The site considered here, on a protein-tyrosine-phosphatase from Neptunomonas, asks a binder to cover hydrophobic side chains without stranding the charges among them. The target's loops present M23, L57, I87, Y141 and F142 along with the acidic E24, E136 and D139, while its helices add V106, I113, the acidic D105 and the basic R28 and K112.

Target sequence: MLAELIERFTKKKPSVKVLVVCMENVCRSPMAEGALKQAVAKHGLAAAVEVKSAGTLVSQPGRRPDVRAIKVAQARGIDITTTRSKIIKPADFTYYDYILAADKDVLSSLQKINKPDAYGKILLLMSFVKNPDTLEIPDPYFGNIAGFERVMDLVERAAEEMVSTLISTNSIHD

Starting design, a 65-residue minibinder: DRRARRIIELLEELKREGHYDYQRKMAHLAPVARARFPPGSNERDAADDLLIRHMEKYREEKRRQ

Structure prediction before any mutation:
């Protein structure tokens, strides 16, 4: 039992798999992916928690994140430059333990695509935040850099609270 | 169908309201995103609903400014 758990961690198999989803996977979800990876690493859980991102309406898969998202994340010590946009696929609903929507419209879209099988795992990312000012992360695309900074603040807070929740519920073994 | 007509209406309204960069982006995104899924599929319906809601929210936000 204990030896098997140690082997799993040292063999780098994640015990929890997280997918963050927005519309095009170039602004909100790459920033959230980066914030989650940073929070996971800060708690020493990088080998136990896998984080990726995807989009529901990706017109050009393989794009880099928006340069404003990269800039704001970098100012927070978060590197998102290796993320490439991808469309969420049917297999993702089976593979990931958590599928975290940036807003209610993305949530609705995900629930409509995968009606019965994933309702318990498809959640708003901001639902992990206690007493949040908002449950939705606004799309910053047509705004200025301040909108991207607001998104970064929201996703950093949600990332820290999600990791705390995963630890306290024994959903990860470290 | 009803969703397709609403998408066209919203694109025309955005153009009339002078939101040309956003309108051009959505006019490109909508046909590409919709074409990935068969007509009548849950995926097509979900894509169309998301596009409609996204454009409606953008217009609402701009009216408040």
């Amino acid at each position: 039992m204990l030896a098997e758990l140690i082997e799993r961690f040292t063999k780098k198999k994640p015990s929890v798999k997280v997918l963050v989803v927005c519309m095009e996977n170039v602004c909100r979800s790459p920033m959230a992916e980066g914030a989650l990876k940073q929070a996971v690493a800060k708690h020493g859980l990088a080998a136990a928690v896998e984080v990726k991102s995807a989009g529901t309406l990706v017109s050009q898969p393989g794009r880099r994140p928006d340069v404003r998202a990269i800039k704001v994340a970098q100012a927070r010590g978060i590197d998102i430059t290796t993320t490439r946009s991808k469309i969420i696929k049917p297999a993702d609903f089976t593979y990931y333990d958590y599928i975290l929507a940036a807003d209610k419209d993305v949530l609705s879209s995900l629930q409509k695509i995968n009606k019965p099988d994933a309702y318990g795992k498809i959640l708003l990312l901001m639902s992990f935040v206690k007493n949040p000012d908002t449950l939705e992360i606004p799309d910053p695309y047509f705004g200025n850099i301040a909108g991207f900074e607001r998104v970064m603040d929201l996703v950093e807070r949600a990332a820290e609270e999600m990791v705390s929740t995963l630890i306290s519920t024994n959903s990860i073994h470290d | 169908d009803r969703r397709a007509r609403r998408i066209i209406e919203l694109l025309e309204e955005l153009k009339r309201e002078g939101h040309y960069d956003y309108q051009r982006k959505m006019a490109h995104l909508a046909p590409v995103a919709r074409a990935r899924f068969p007509p009548g599929s849950n995926e097509r319906d979900a894509a169309d609903d998301l596009l409609i809601r996204h454009m409606e929210k953008y217009r609402e936000e701009k009216r408040r400014q």

All structures and outcomes are computed rather than measured, with each effect obtained by comparing predicted interfaces. The binder meets the site mainly through helices 2 and 3. Every mutation is in the binder, and each trial is built on and compared with the running best.

## Trial 1

R3L+L50I+K57S makes the modelled interaction much weaker, and the binder can no longer be placed reliably. In helix 3, L50 lay among target M23, L57, D105, V106 and S109, and binder K57 formed salt bridges with target D105 and E136. Serine cannot replace that charge, and β-branched isoleucine may fit poorly. Either could outweigh removing helix 1's R3 from beside the like-charged target K112.

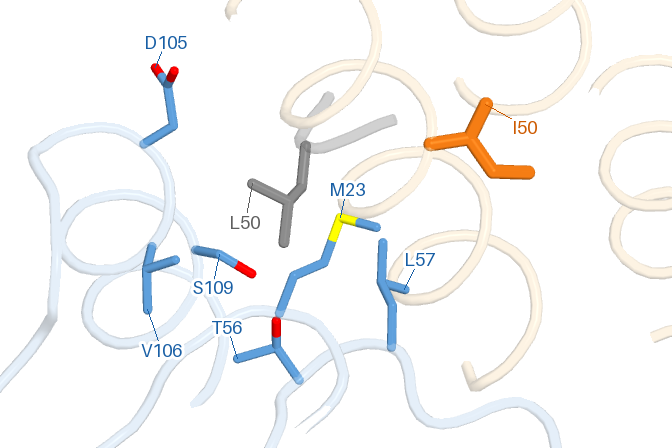
L50I overlaid on the earlier pose near target M23, L57, D105 and V106, with the old side chain gray, the new one orange and target residues blue. The close-ups each come from a single predicted structure, whose polar contacts are dashed; the text counts only contacts that most of the models share.

## Trial 2

Y22F improves the modelled interface and is carried forward. Both rings rest against target F142 from helix 2. Since only the hydroxyl is removed, this aromatic contact appears to favor a less polar partner.

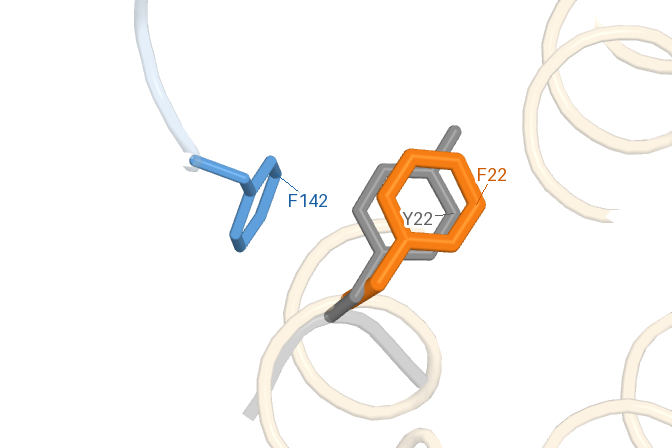
Y22F beside target F142.

## Trial 3

With K25H+H54K, the modelled interface deteriorates sharply, leaving no dependable pose. K25 in helix 2 paired with target E24 and lay against Y141 and F142, while H54 in helix 3 touched target M23 and D139. A mostly neutral histidine would give up the E24 salt bridge, but the new contacts cannot be assessed.

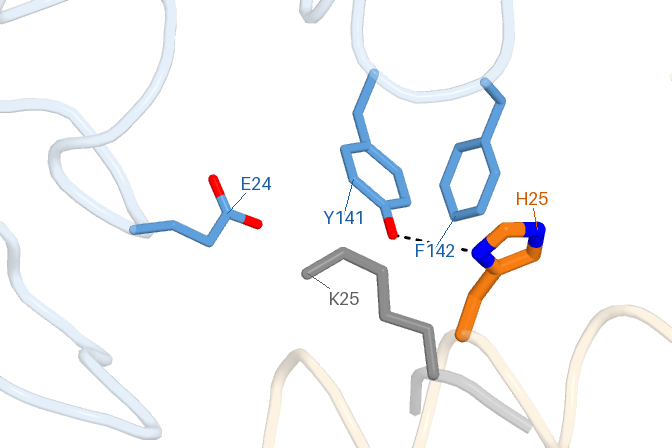
K25H with target E24, Y141 and F142.

## Trial 4

A33E greatly weakens the modelled interaction, and the binder's placement becomes uncertain. A33 in helix 2 sat against target L57. Glutamate probably brings too much bulk and an unpaired charge to this nonpolar contact.

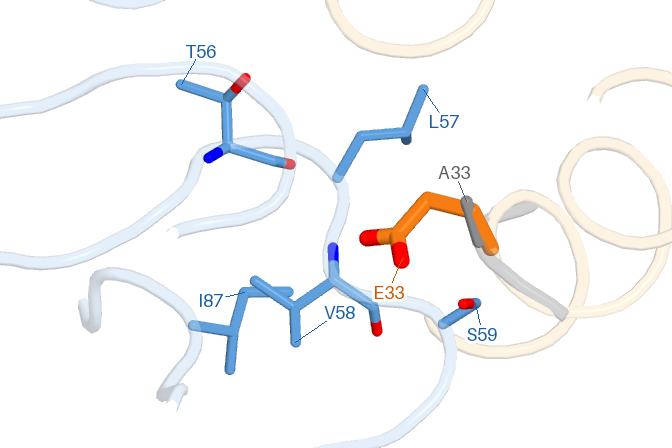
A33E near target L57, V58, S59 and I87.

## Trial 5

The modelled interaction is far weaker with D21E+N42R+L51M, which yields no reliable pose. D21 only grazed target F142, N42 grazed target K112, and L51 lay against target L57. Arginine could repel K112 and methionine could loosen the leucine contact, but these possibilities are not separated.

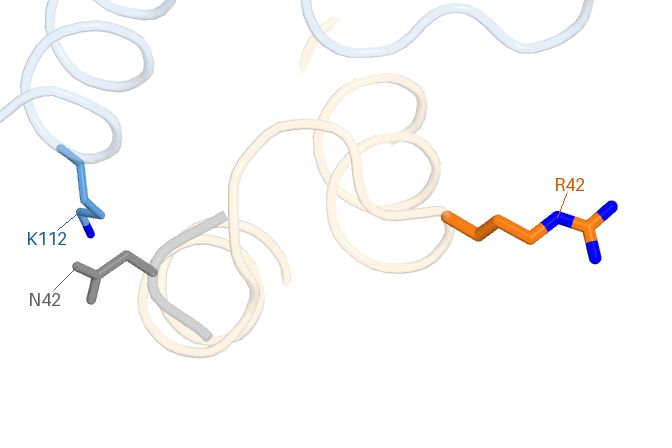
N42R overlaid on the earlier pose beside target K112.

## Trial 6

K25I+A47L+R53H causes a large deterioration of the modelled interface, with no trustworthy placement. It removes the charges that paired K25 with target E24 and R53 with target D105, and enlarges A47, which just reached target L57. Lost polar contacts and crowding are both plausible causes.

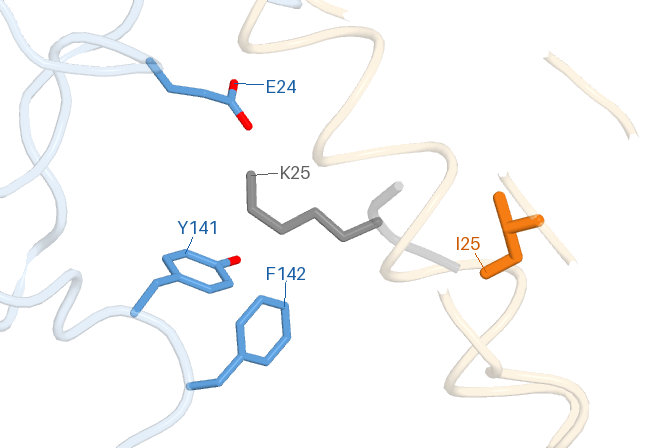
K25I overlaid on the earlier pose with target E24, Y141 and F142.

## Trial 7

K25H+A35G+H54K strengthens the modelled interaction and becomes the running best. H25 hydrogen-bonds to target E24 in place of the salt bridge and stays against Y141 and F142. K54 retains target M23 and forms a salt bridge with D139, though it approaches the like-charged R28. Binder L50 loses target S109, and binder K57 loses its pairing with target E136.

Only A35G distinguishes this variant from trial 3, so the glycine matters in this combination. Position 35 in helix 2 has no persistent target contact in either form, and the contacts leave its effect unexplained.

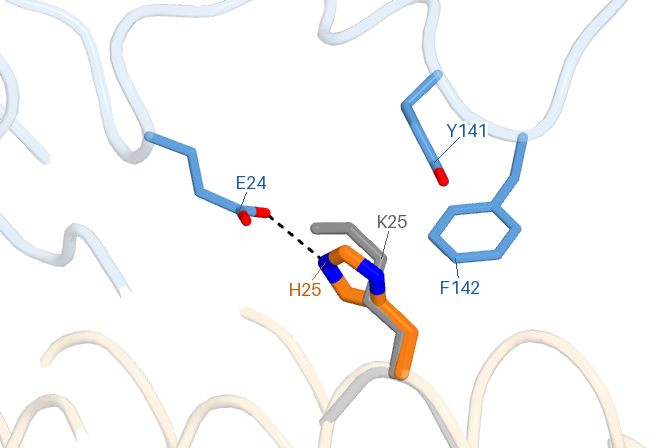
K25H alongside target E24, Y141 and F142.

## Trial 8

R2P leaves the modelled interface essentially unchanged and is not retained. Neither residue holds a contact with the target, and proline is usually tolerated at the start of a helix.

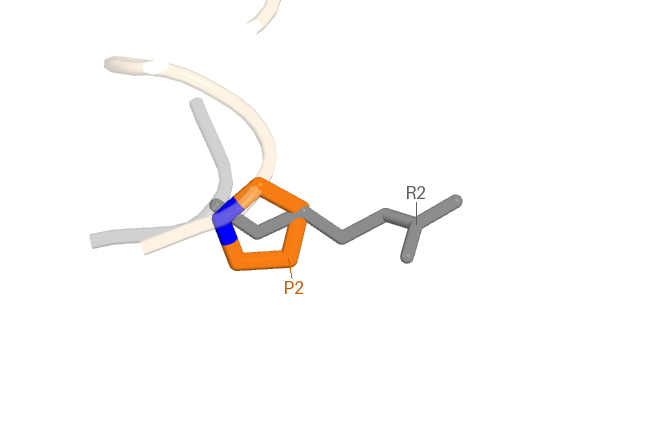
R2P, with no target residue close enough to be drawn.

## Trial 9

D21E+F37W makes no appreciable difference to the modelled interaction, so the running best stands. E21 meets target F142 more fully than aspartate did, and W37, in the loop after helix 2, brushes target T56, L57 and I87. Binder V32 gains target L57, and N42 and D45 engage target K112. These gains may be offset as L29 and R36 lose target S59 and A33 loses target L57.

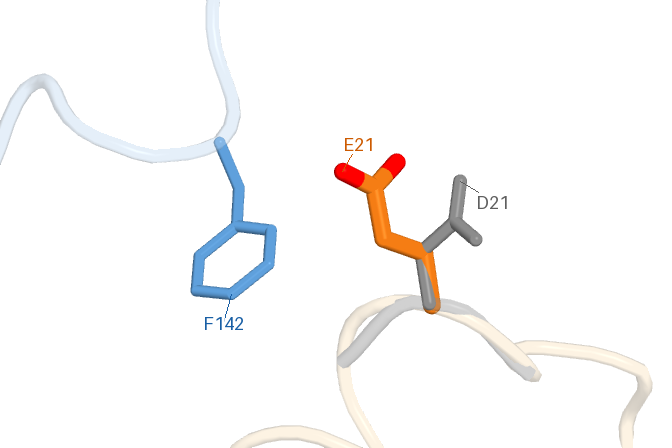
D21E next to target F142.

## Trial 10

The modelled interface improves with P31G+F37W, and both mutations are kept. W37 now settles against target L57, whereas F37 had no lasting contact. Binder A47 also gains target L57, L50 gains target V106, and D45 gains target K112. Meanwhile A33 leaves target L57, R36 loses its hydrogen bond to the target S59 backbone, and D49 loses its salt bridge with target K112.

Position 31 makes no steady contact before or after. Removing proline from helix 2 might help seat the larger ring, but neither mutation is tested alone.

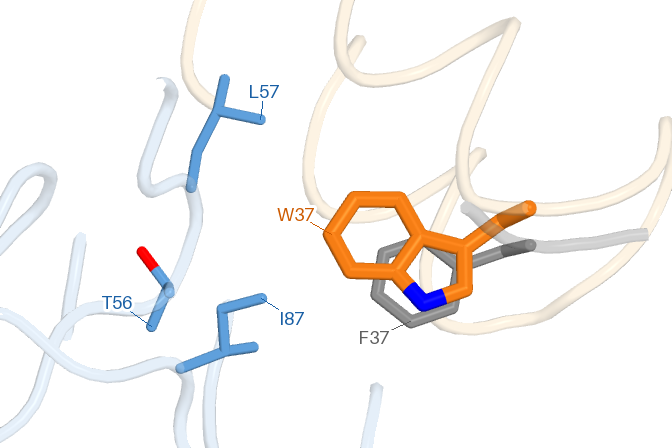
F37W with target T56, L57 and I87.

## Trial 11

A47T+L50F makes the modelled interaction much weaker. Both helix 3 positions keep their partners: target L57 for T47, and target M23, D105 and V106 for F50. In helix 2, L29 gains target M23, but H25 and L29 lose close packing with target E24. The larger side chains may shift the binder out of its fit.

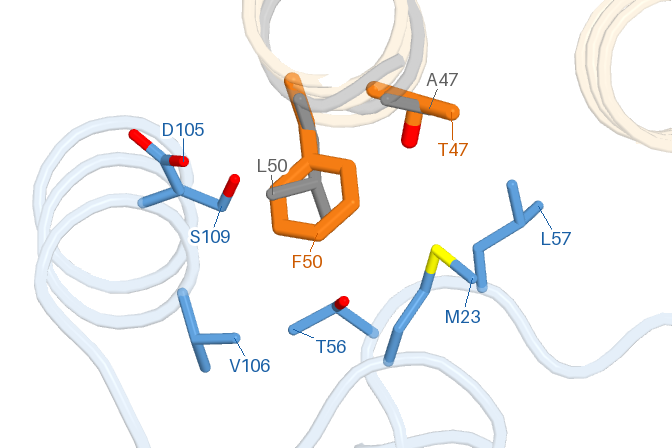
L50F and A47T among target M23, L57, D105 and V106.

## Trial 12

With N42D+D45S+L51R, the modelled interface deteriorates severely. D42 still only skims target K112, and S45 touches it less than D45 did. R51 remains against target L57, while binder A47 loses that leucine and H25 loses its packing with target E24. A charge beside a hydrophobic residue is a plausible liability, although the helix 3 changes are not isolated.

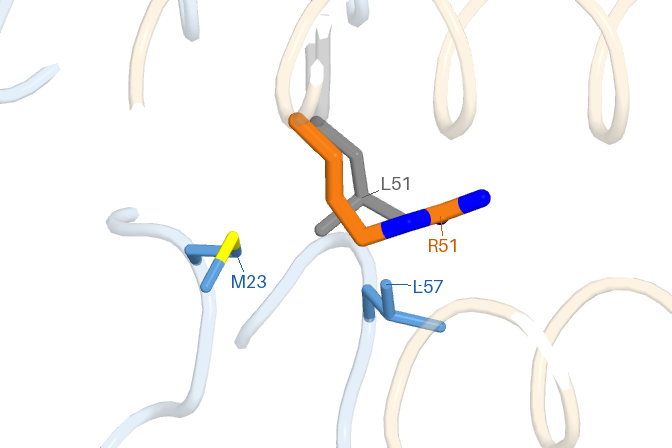
L51R beside target M23 and L57.

## Trial 13

L51V+K54G leaves the modelled interaction about level and is not adopted. V51 only lightly reaches target M23 and L57. G54 gives up target M23 and the D139 salt bridge, but also ends the approach to R28. That relief may compensate, along with binder D49 regaining target K112 and L50 regaining target S109. The D139 pairing appears dispensable here.

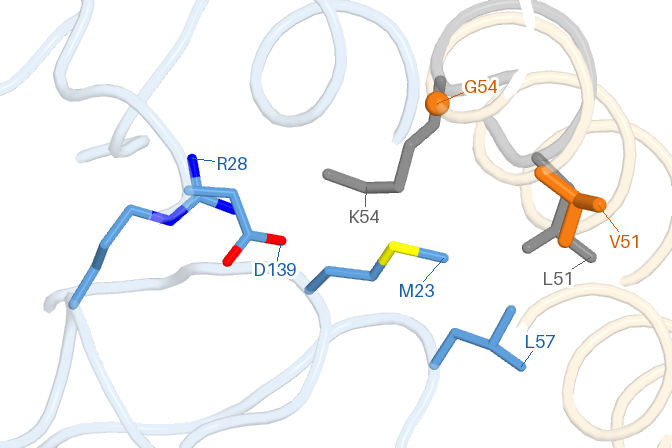
K54G and L51V near target M23, R28, L57 and D139.

## Trial 14

R53Y weakens the modelled interaction. Tyrosine still lies against target D105 but cannot form arginine's salt bridge, and target K112 switches from binder D45 to D49. A neutral, bulky ring seems a poor match for this acidic neighbor.

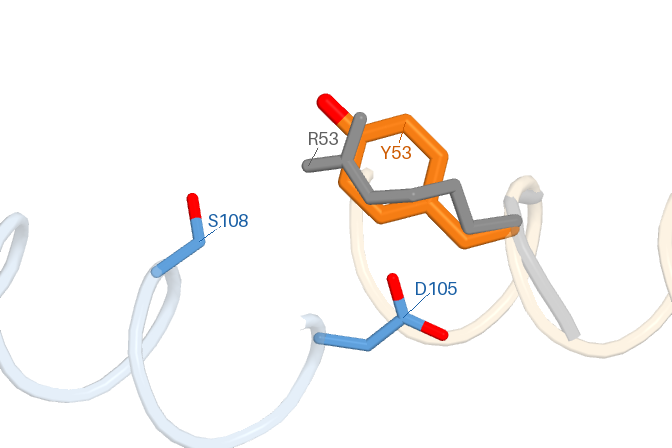
R53Y with target D105 and S108.

## Trial 15

The modelled interface holds steady with R53K, which is not carried forward. Lysine also touches target D105 without a salt bridge, and target K112 makes the same switch. Losing the bridge therefore does not alone explain trial 14; a flexible, positive side chain near D105 may suffice.

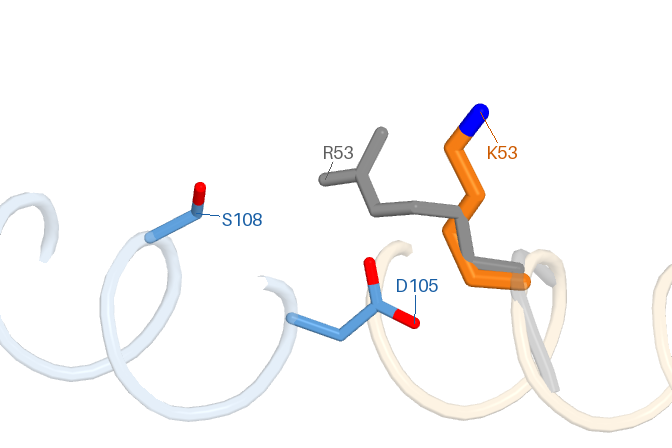
R53K with target D105 and S108.

## Trial 16

R3L+L29P+D45N weakens the modelled interaction drastically, and no credible pose remains. L29 lay against target E24 and L57, and proline could both remove that contact and distort helix 2. Positions 3 and 45, both near target K112, also lose their charges. R3L appears only in combinations, so its own effect is unknown.

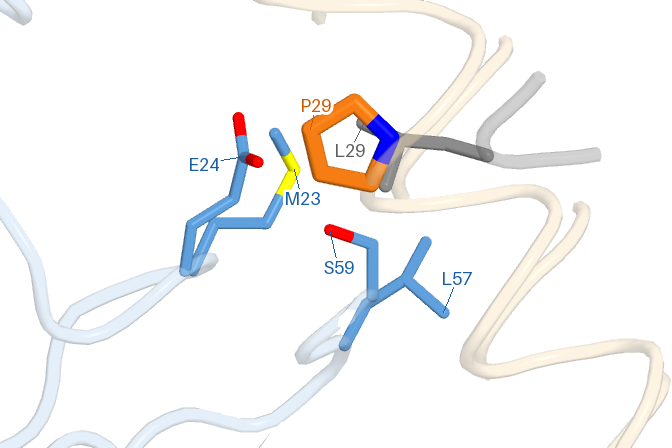
L29P overlaid on the earlier pose near target M23, E24, L57 and S59.

## Trial 17

H25E+L29K+K54Y produces no clear change in the modelled interface and is set aside. E25 keeps target F142 but loses E24. K29 leaves target L57, touches M23 and forms a salt bridge with E24, apparently taking over the polar role of H25. Y54 lies against target M23 and F142 and hydrogen-bonds to D139, without placing a charge near R28.

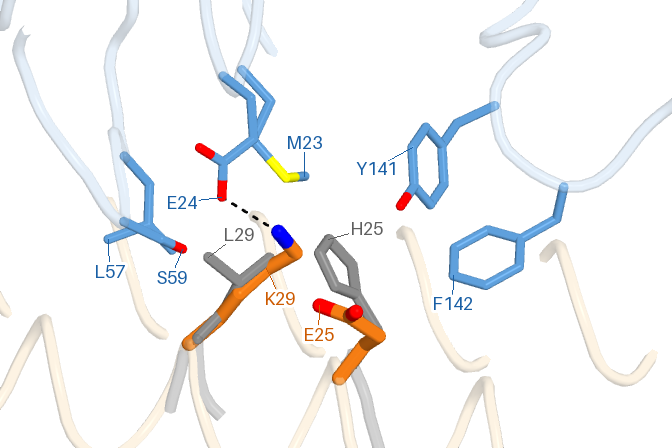
L29K and H25E around target M23, E24, L57 and F142.

## Trial 18

The modelled interaction becomes far weaker with H25Y+A46I+K54Y. Y25 retains the hydrogen bond to target E24 and the F142 contact, and Y54 again hydrogen-bonds to target D139. I46 keeps alanine's partners, target S109, K112 and I113, but binder E43 loses target I113 and L29 loses target E24. Since Y54 is tolerated in trial 17, added bulk at 46 or 25 is the likelier cause.

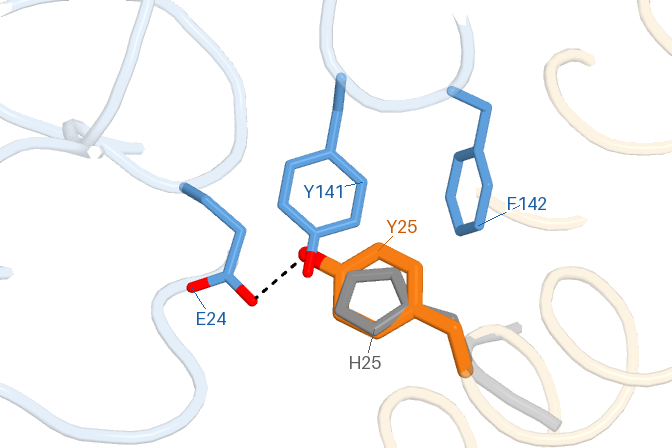
H25Y with target E24, Y141 and F142.

## What the target favors

The overall best is the design from trial 10, carrying Y22F+K25H+P31G+A35G+F37W+H54K. Its modelled interaction is far stronger than the starting design's, and its interface is predicted with confidence.

Final design: DRRARRIIELLEELKREGHYDFQRHMAHLAGVARGRWPPGSNERDAADDLLIRKMEKYREEKRRQ

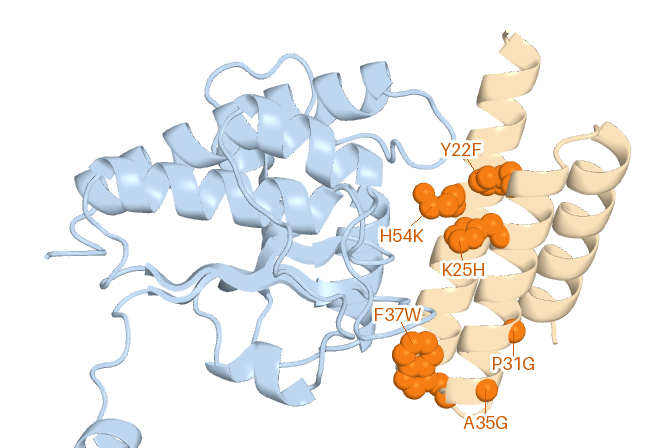
The whole final complex, with the target pale blue, the binder pale orange and side chains that differ from the start as orange spheres.

The predictions favor a close-fitting nonpolar surface: binder F22 against target F142, binder L29, W37, A47 and L51 around target L57, and binder L50 against target M23 and V106. Binder R36 adds a hydrogen bond to the target V58 backbone. Target E24 appears to want a hydrogen-bond donor or positive charge from position 25 or 29, and target D105 a basic residue at 53, supported by binder K57. Position 54 accepts lysine, tyrosine or glycine in suitable combinations. The glycines at 31 and 35 accompany improvements without steadily contacting the target.

The clearest substitutions to avoid are glutamate at 33 and tyrosine at 53, each tested alone. Evidence from combined mutations also argues, less firmly, for keeping positions 46 and 47 small, retaining leucine at 50, and avoiding arginine at 42 or 51 and proline at 29.